Reading a minibinder interface with a DUF4248 protein

The starting design is a 78-residue minibinder that rests its first and third helices against the target, a DUF4248 domain-containing protein from Bacteroides stercorirosoris. All structures and binding outcomes here are computed, and none is measured.

Target: MLFHPFSMKKSELALLYFPESTPAVGTNRLMRWVHSCPPLMEELEAAGYHRSQKLLMSRQVSLIIRHLGDP

Starting design: QSPEEEREEKRIAKLWREVVERIKKEKAERGPGSLSEETRRLAREFMELARKQAEKSDADTAAVLMLLIKRVARLLSQ

Here is the predicted structure of the unmutated complex.
Amino acid sequence: MLFHPFSMKKSELALLYFPESTPAVGTNRLMRWVHSCPPLMEELEAAGYHRSQKLLMSRQVSLIIRHLGDP
Amino acid sequence: QSPEEEREEKRIAKLWREVVERIKKEKAERGPGSLSEETRRLAREFMELARKQAEKSDADTAAVLMLLIKRVARLLSQ
């Protein structure tokens, strides 16, 4: 069985950036930041990212942190 | 990667989610600075296990674990 790297929901990551928001509002806010950064989007898509995802793989989380800074 | 390592990573992830949920509930019910001793103990356990796991993980997983450690430490300090 393939080992799955540690992953995180988009809403979980969003609440790290926006701890005062609801999961839905925080997720929309985070994704607006992400979508407004074309170099990040290029790297995310190369790493297998799809907008319909609920879970982010560890590489995708790492890429987001790299471009947007620590929460 | 061994089945034991996979189980440990799942355990660490589960512990993180439990710690965060406990902190949110206790602060909402009791106010800031009122975390139970058990919640503080679980948070410290999580941070120690996560740090050890980060040392033997790839760079992407390590970055995620360090992010979670920093967040839990911040929540404890409030």

From the binder's first helix, Ala13 lies against target Phe6, while Trp16 and Arg17 meet target Glu12. From the third, Val64, Leu67 and Leu68 cover a hydrophobic surface that includes target Phe6, Met8, Leu16, Val61 and Ile65, with binder Asp60 and Lys70 forming salt bridges nearby. Every replacement is made in the binder, and each mutant is built from and compared with the running best, initially this design.

Give me a call on p.Glu6Ala with p.Glu9Tyr: keep, cut, or indifferent? In the first helix, Glu6 has no steady partner and Glu9 only grazes target Phe3, His4 and Phe6.

Prediction: Keep; modelled binding improves greatly, making this the running best. Ala6 has no steady partner either, but Tyr9 packs against target Pro5 and Phe6. An aromatic ring plausibly suits these nonpolar rings better than a carboxylate, though the replacements are not tested separately.

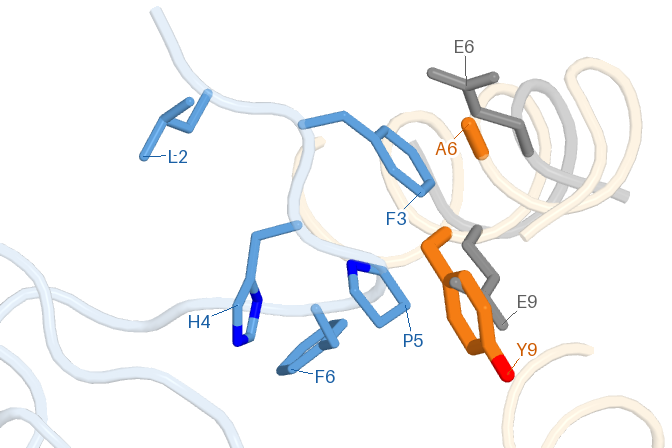
Replacements p.Glu9Tyr and p.Glu6Ala near target Phe3, His4, Pro5 and Phe6, with old side chains gray, new ones orange and target residues blue. In every panel, a dashed line is a polar contact in that particular model; the text goes by what most predictions agree on, which may be fewer bonds.

Are p.Arg17Leu, p.Val64Glu and p.Arg74Phe together harmful or helpful to the complex? Arg17 forms a salt bridge with target Glu12, Val64 contacts target Phe6, Ser58 and Val61, and Arg74 brushes target Pro71.

Prediction: Very harmful. The model finds no reliable placement. Losing a charge pair and pushing a carboxylate into a hydrophobic patch are both plausible causes.

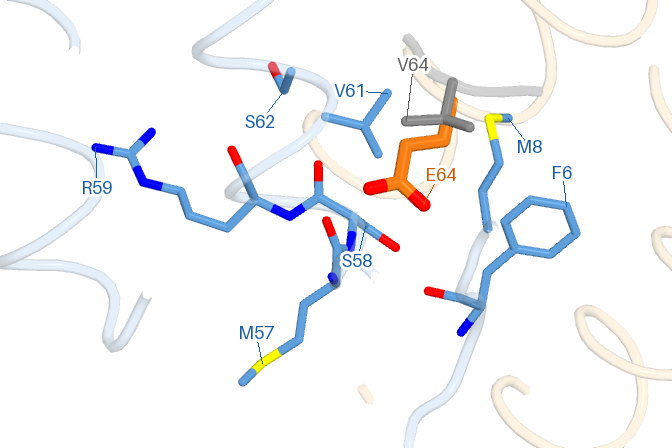
Replacement p.Val64Glu, laid onto the earlier pose, near target Phe6, Ser58 and Val61.

Is the mutant with p.Tyr9Ala, p.Thr61Tyr and p.Val64Ile a poorer binder than the running best? Tyr9 covers target Pro5 and Phe6, Thr61 hydrogen-bonds to target Ser58, and Val64 sits against target Phe6, Ser58 and Val61.

Prediction: Yes, it is expected to be far poorer, with no dependable docking. Removing one ring or adding another at a small polar site could be responsible, but the effects cannot be separated.

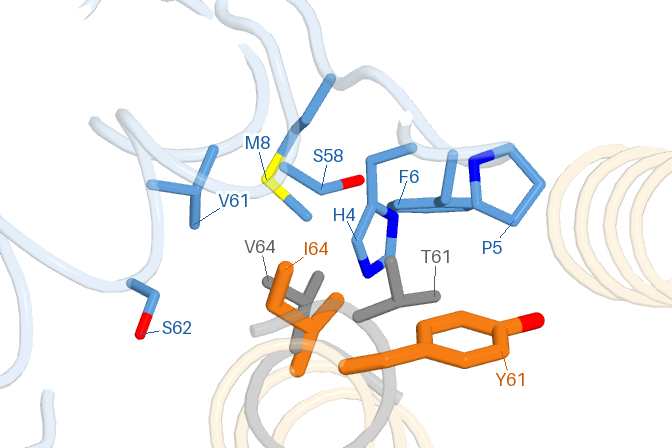
Replacements p.Val64Ile and p.Thr61Tyr near target Phe6, Ser58 and Val61.

How would binding shift if the binder took on p.Leu67Asp? This third-helix leucine nestles against target Leu16, Ile65 and Pro71.

Prediction: It would likely weaken sharply. No credible complex emerges, probably because a short, charged side chain is costly to bury among nonpolar neighbors.

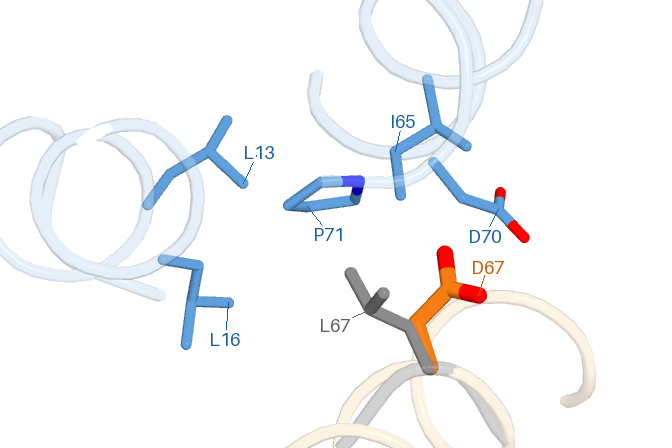
Replacement p.Leu67Asp, laid onto the earlier pose, near target Leu16, Ile65 and Pro71.

Keep, cut, or indifferent on p.Arg17His with p.Arg71Ala? Arg17 pairs with target Glu12, while Arg71 lies against target Leu16 and hydrogen-bonds to its backbone.

Prediction: Cut; computed binding worsens. His17 makes a hydrogen bond to target Glu12 in place of the salt bridge, and Ala71 scarcely reaches target Leu16. Either loss may matter.

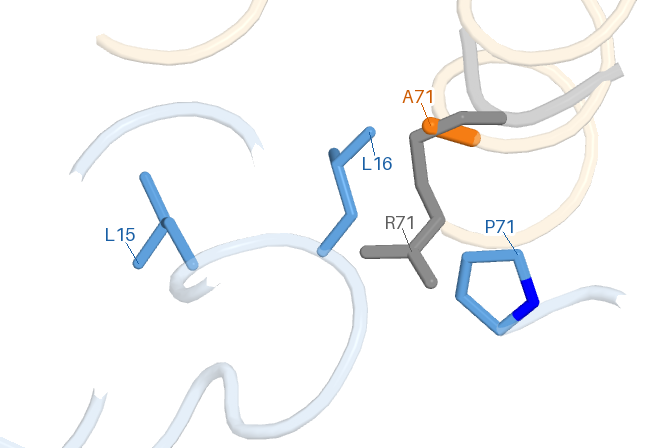
Replacement p.Arg71Ala near target Leu15, Leu16 and Pro71.

Are p.Thr61His and p.Leu67Trp together harmful or helpful? Thr61 hydrogen-bonds to target Ser58, and Leu67 contacts target Leu16, Ile65 and Pro71.

Prediction: Strongly harmful in the model, which cannot place the binder with confidence. Both side chains grow, and this mutant alone cannot show which is poorly tolerated.

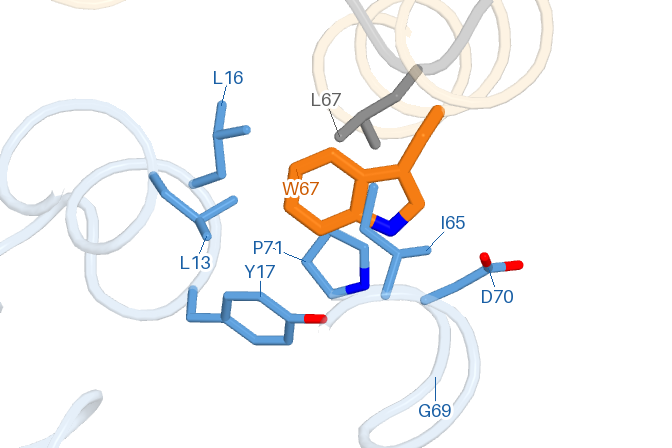
Replacement p.Leu67Trp near target Leu13, Leu16, Tyr17 and Ile65.

Is the mutant with p.Tyr9Phe and p.Lys70Asp a poorer binder than the running best? Tyr9 rests on target Pro5 and Phe6, and Lys70 forms a salt bridge with target Asp70.

Prediction: Yes, far poorer by computation, with an uncertain pose. The new aspartate could repel target Asp70, but the lost tyrosine hydroxyl may also count.

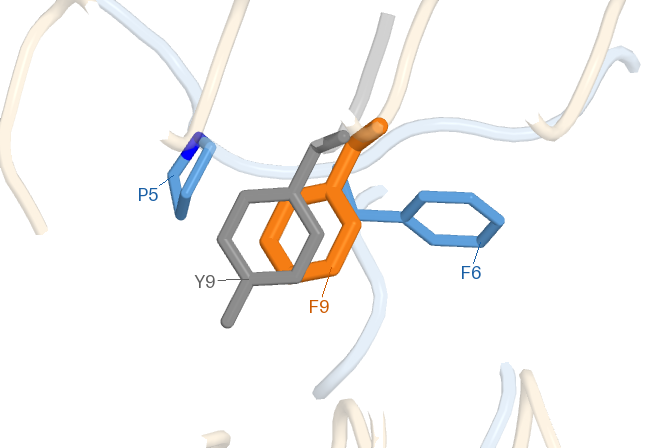
Replacement p.Tyr9Phe beside target Pro5 and Phe6.

How would binding shift with p.Trp16Phe, p.Val64Ile and p.Leu68Val? Trp16 touches target Glu12, Val64 meets target Phe6, Ser58 and Val61, and Leu68 contacts target Phe6 and Met8.

Prediction: It would likely weaken greatly, and no trustworthy pose remains. The replacements are all hydrophobic, but shrinking two side chains while enlarging another may spoil the fit.

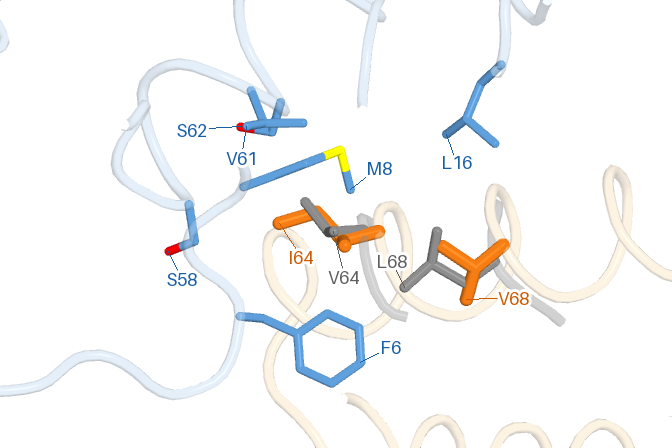
Replacements p.Val64Ile and p.Leu68Val near target Phe6, Met8 and Val61.

Give me a call on p.Arg17Tyr: keep, cut, or indifferent? The arginine's partner is target Glu12, through a salt bridge.

Prediction: Cut; modelled binding worsens severely. The binder has no settled position, suggesting that a bulky neutral ring substitutes poorly for a flexible positive side chain here.

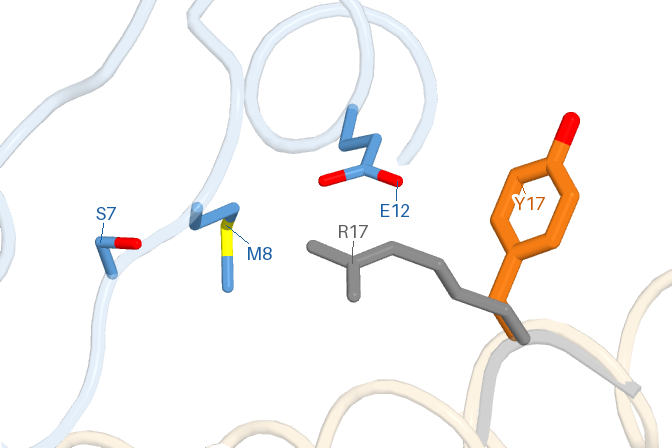
Replacement p.Arg17Tyr, laid onto the earlier pose, near target Ser7, Met8 and Glu12.

Is p.Leu68Trp harmful or helpful to the complex? Leu68 fits against target Phe6 and Met8.

Prediction: Very harmful. No convincing arrangement is found, perhaps because the indole needs more room than this site offers.

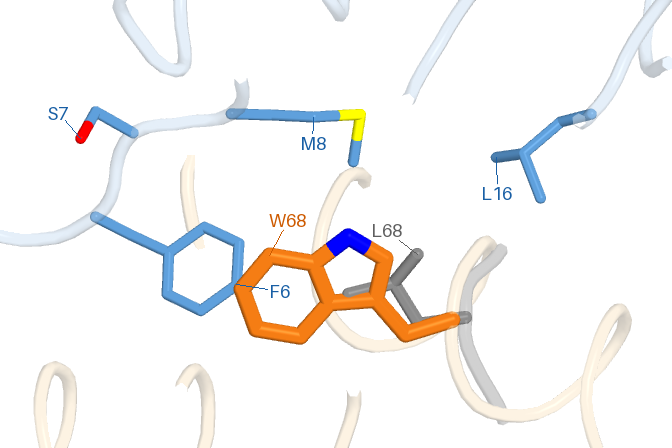
Replacement p.Leu68Trp, laid onto the earlier pose, near target Phe6, Met8 and Leu16.

Is the mutant with only p.Tyr9Phe a poorer binder than the running best? Tyr9 leans on target Pro5 and Phe6.

Prediction: Yes, it is expected to be much poorer, with no reliable pose. The tyrosine's contacts do not explain why its hydroxyl should matter so much. This replacement is also enough to account for the earlier result with p.Lys70Asp.

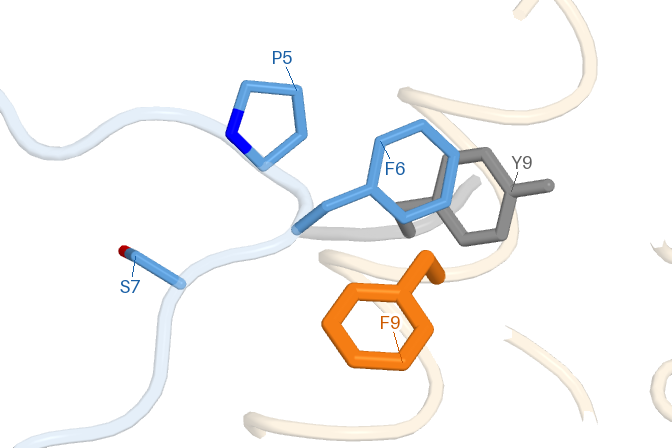
Replacement p.Tyr9Phe near target Pro5, Phe6 and Ser7.

How would binding shift with p.Lys24Val and p.Leu67Trp? Lys24, in the first helix, has no steady partner, while Leu67 meets target Leu16, Ile65 and Pro71.

Prediction: It would probably strengthen greatly, and this becomes the running best. Trp67 keeps the leucine's partners and adds target Leu13 and Tyr17, while Val24 grazes target Leu15 and Pro19. Binder Trp16 and Val20 gain target Leu16 and Leu15, respectively. Broader hydrophobic contact is a likely reason, though neither replacement can take sole credit. Tryptophan evidently can fit, casting suspicion on p.Thr61His in the earlier pairing.

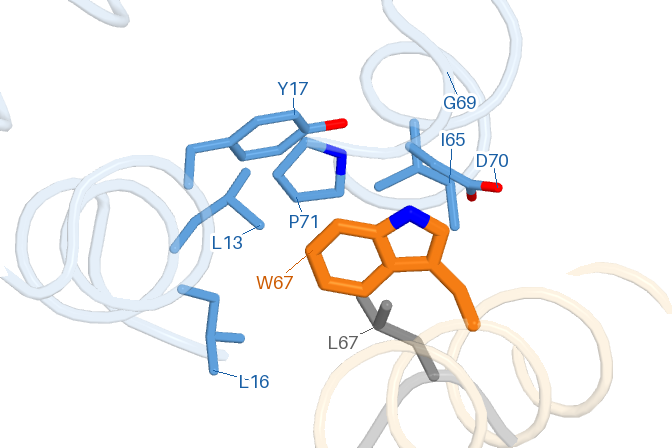
Replacement p.Leu67Trp among target Leu13, Leu16, Tyr17, Ile65 and Pro71.

Keep, cut, or indifferent on p.Val64Tyr with p.Arg71Gln? Val64 touches target Phe6, Val61 and Ser62. Arg71 contacts target Leu16 and Pro71 and hydrogen-bonds to that leucine's backbone.

Prediction: Cut; computed binding worsens. Tyr64 reaches target Pro5, and Gln71 keeps the packing without the hydrogen bond. Binder Asp60 loses its salt bridge to target Arg59 and hydrogen bond to target Ser62, possibly because the nearby ring displaces it.

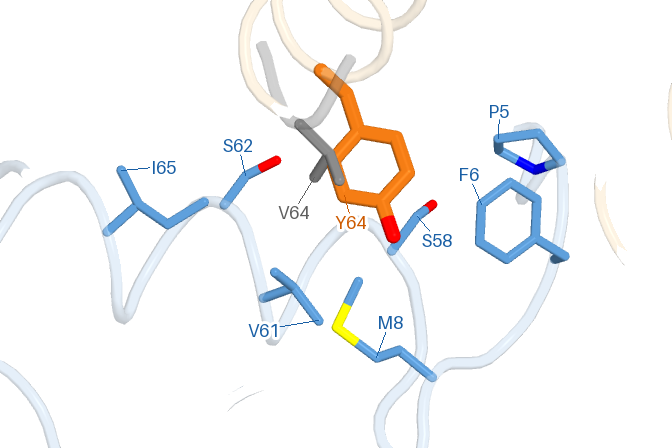
Replacement p.Val64Tyr near target Pro5, Phe6, Ser58 and Val61.

Are p.Asp60Ile and p.Arg71Lys together harmful or helpful? Asp60 contacts target Ser58, pairs with target Arg59 and hydrogen-bonds to target Ser62. Arg71 engages target Leu16 and Pro71.

Prediction: Severely harmful, leaving the modelled pose uncertain. Isoleucine cannot reproduce the aspartate's polar bonds, a likely cause, although the lysine may contribute.

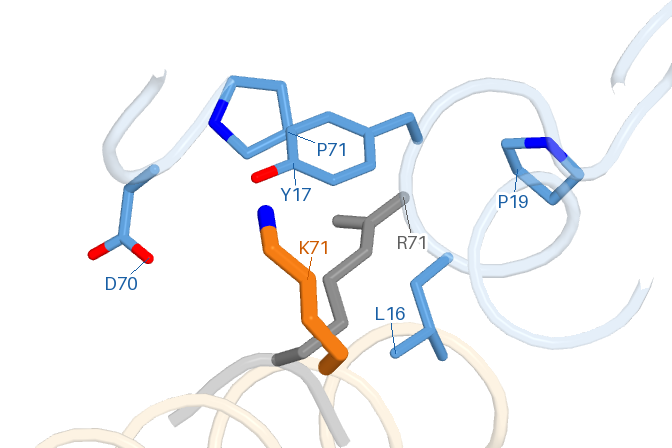
Replacement p.Arg71Lys near target Leu16, Pro19 and Pro71.

Is the mutant with only p.Arg71Gln a poorer binder than the running best? Arg71 lies against target Leu16 and Pro71, hydrogen-bonding to the leucine's backbone.

Prediction: No, it is expected to bind better and becomes the running best. Gln71 retains the packing without the hydrogen bond, while binder Asp60 gains a salt bridge to target Arg66. A shorter, neutral side chain may let the helix settle more favorably. This points to p.Val64Tyr as the liability in the earlier pair.

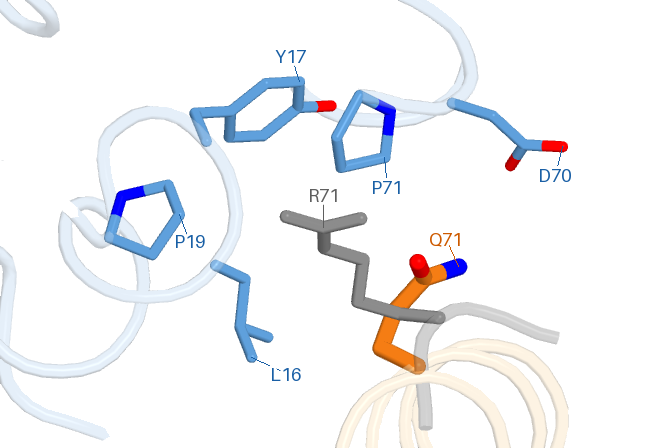
Replacement p.Arg71Gln near target Leu16, Tyr17 and Pro71.

How would binding shift with p.Ala6Ser? In the running best, Ala6 touches target Phe3.

Prediction: It would probably not shift, so alanine stays. Ser6 just brushes target His4, suggesting that this peripheral position accepts either small residue.

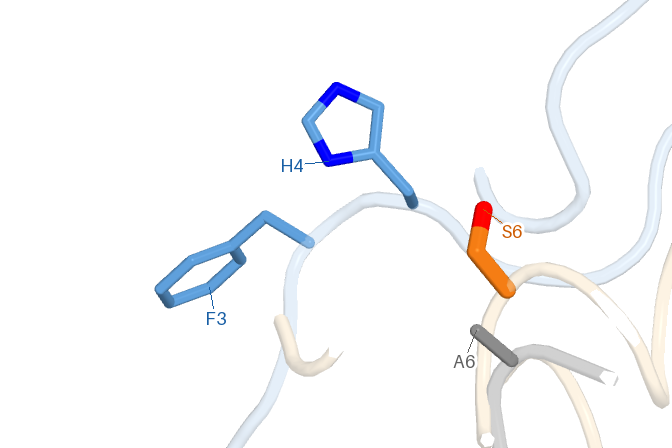
Replacement p.Ala6Ser near target Phe3 and His4.

Give me a call on p.Ala13Leu, p.Val64Ile and p.Trp67Leu: keep, cut, or indifferent? Ala13 meets target Phe6, and Val64 meets target Phe6, Ser58, Val61 and Ser62. Trp67 spans target Leu13, Leu16, Tyr17, Ile65 and Pro71 and hydrogen-bonds to target Asp70.

Prediction: Keep; modelled binding improves, giving a new running best. The pose shifts, with binder Leu13 and Ile64 both against target Phe6, and Leu67 retaining only target Ile65 and Pro71. Binder Trp16 leaves target Phe6 and Met8 and, with Arg17, gains target Leu15, while Val24 settles on target Pro19. The combination seems to repack the interface, so no replacement earns credit alone.

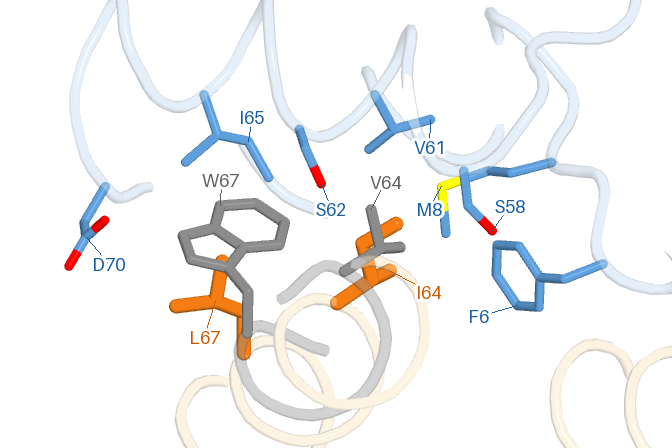
Replacements p.Trp67Leu and p.Val64Ile near target Phe6, Val61, Ile65 and Asp70.

Is p.Thr61Gln harmful or helpful to the complex? Thr61 touches target Phe6 and hydrogen-bonds to target Ser58.

Prediction: Harmful in the model. Gln61 still touches target Phe6 but loses the hydrogen bond, and binder Leu13 and Asp60 lose packing on target Phe6 and Ser62, respectively. Compact threonine seems to fit best, consistent with the earlier tyrosine and histidine mutants.

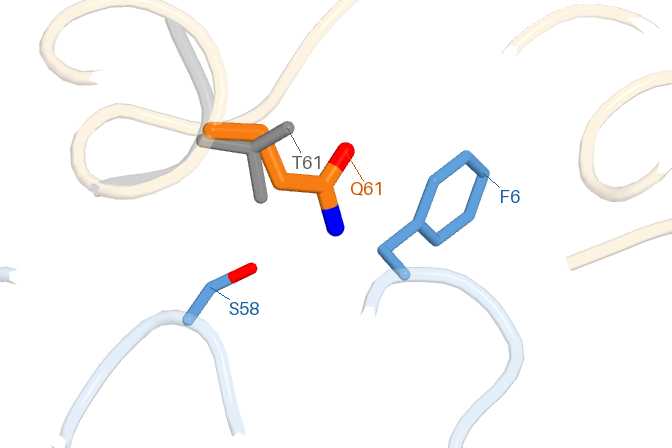
Replacement p.Thr61Gln beside target Phe6 and Ser58.

Is the p.Ser2Val mutant a poorer binder than the running best? Ser2, at the start of the first helix, only skims target Phe3 and Pro5.

Prediction: No, it is expected to be equivalent, so serine stays. Val2 has no steady partner, which probably explains the indifference.

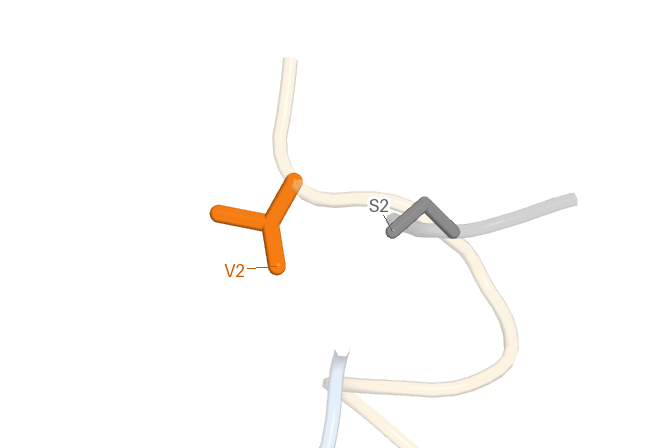
Replacement p.Ser2Val, with the old binder laid onto the new pose and no target residue close enough to draw.

The overall best carries p.Glu6Ala, p.Glu9Tyr, p.Ala13Leu, p.Lys24Val, p.Val64Ile and p.Arg71Gln. It has a confidently modelled interface and is predicted to bind far better than the starting design.

Final design: QSPEEAREYKRILKLWREVVERIVKEKAERGPGSLSEETRRLAREFMELARKQAEKSDADTAAILMLLIKQVARLLSQ

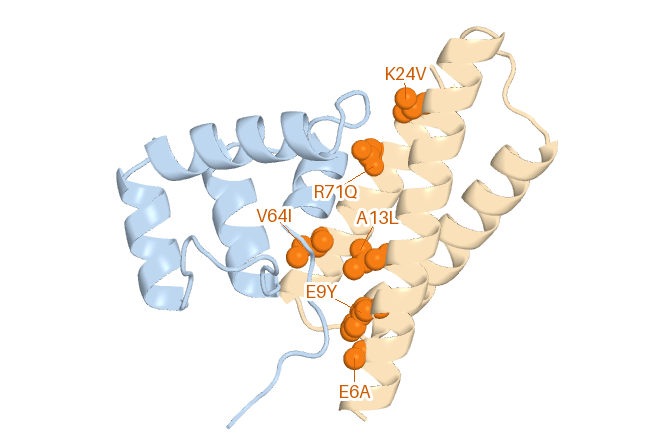
The whole final complex, with the target pale blue, the binder pale orange and side chains that differ from the start as orange spheres.

The predictions favor hydrophobic cover of target Pro5 and Phe6, supplied by binder Tyr9, Leu13 and Ile64, with tyrosine preferred to phenylalanine at position 9. Binder Trp16, Arg17, Val20 and Val24 line the stretch from target Glu12 to Glu20. Position 67 takes leucine or tryptophan, depending on accompanying replacements, and position 68 favors leucine against target Met8 and Leu16.

Around this core, the predictions favor binder Asp60 facing target Arg59 and Ser62, compact Thr61 at target Ser58, and neutral Gln71, which in the final pose hydrogen-bonds to the backbone of target Leu15 and Leu16. They disfavor aspartate at binder position 67, large rings at 17, 64 and 68, and longer side chains at 61. The replacements tried alone at peripheral binder positions 2 and 6 make little predicted difference.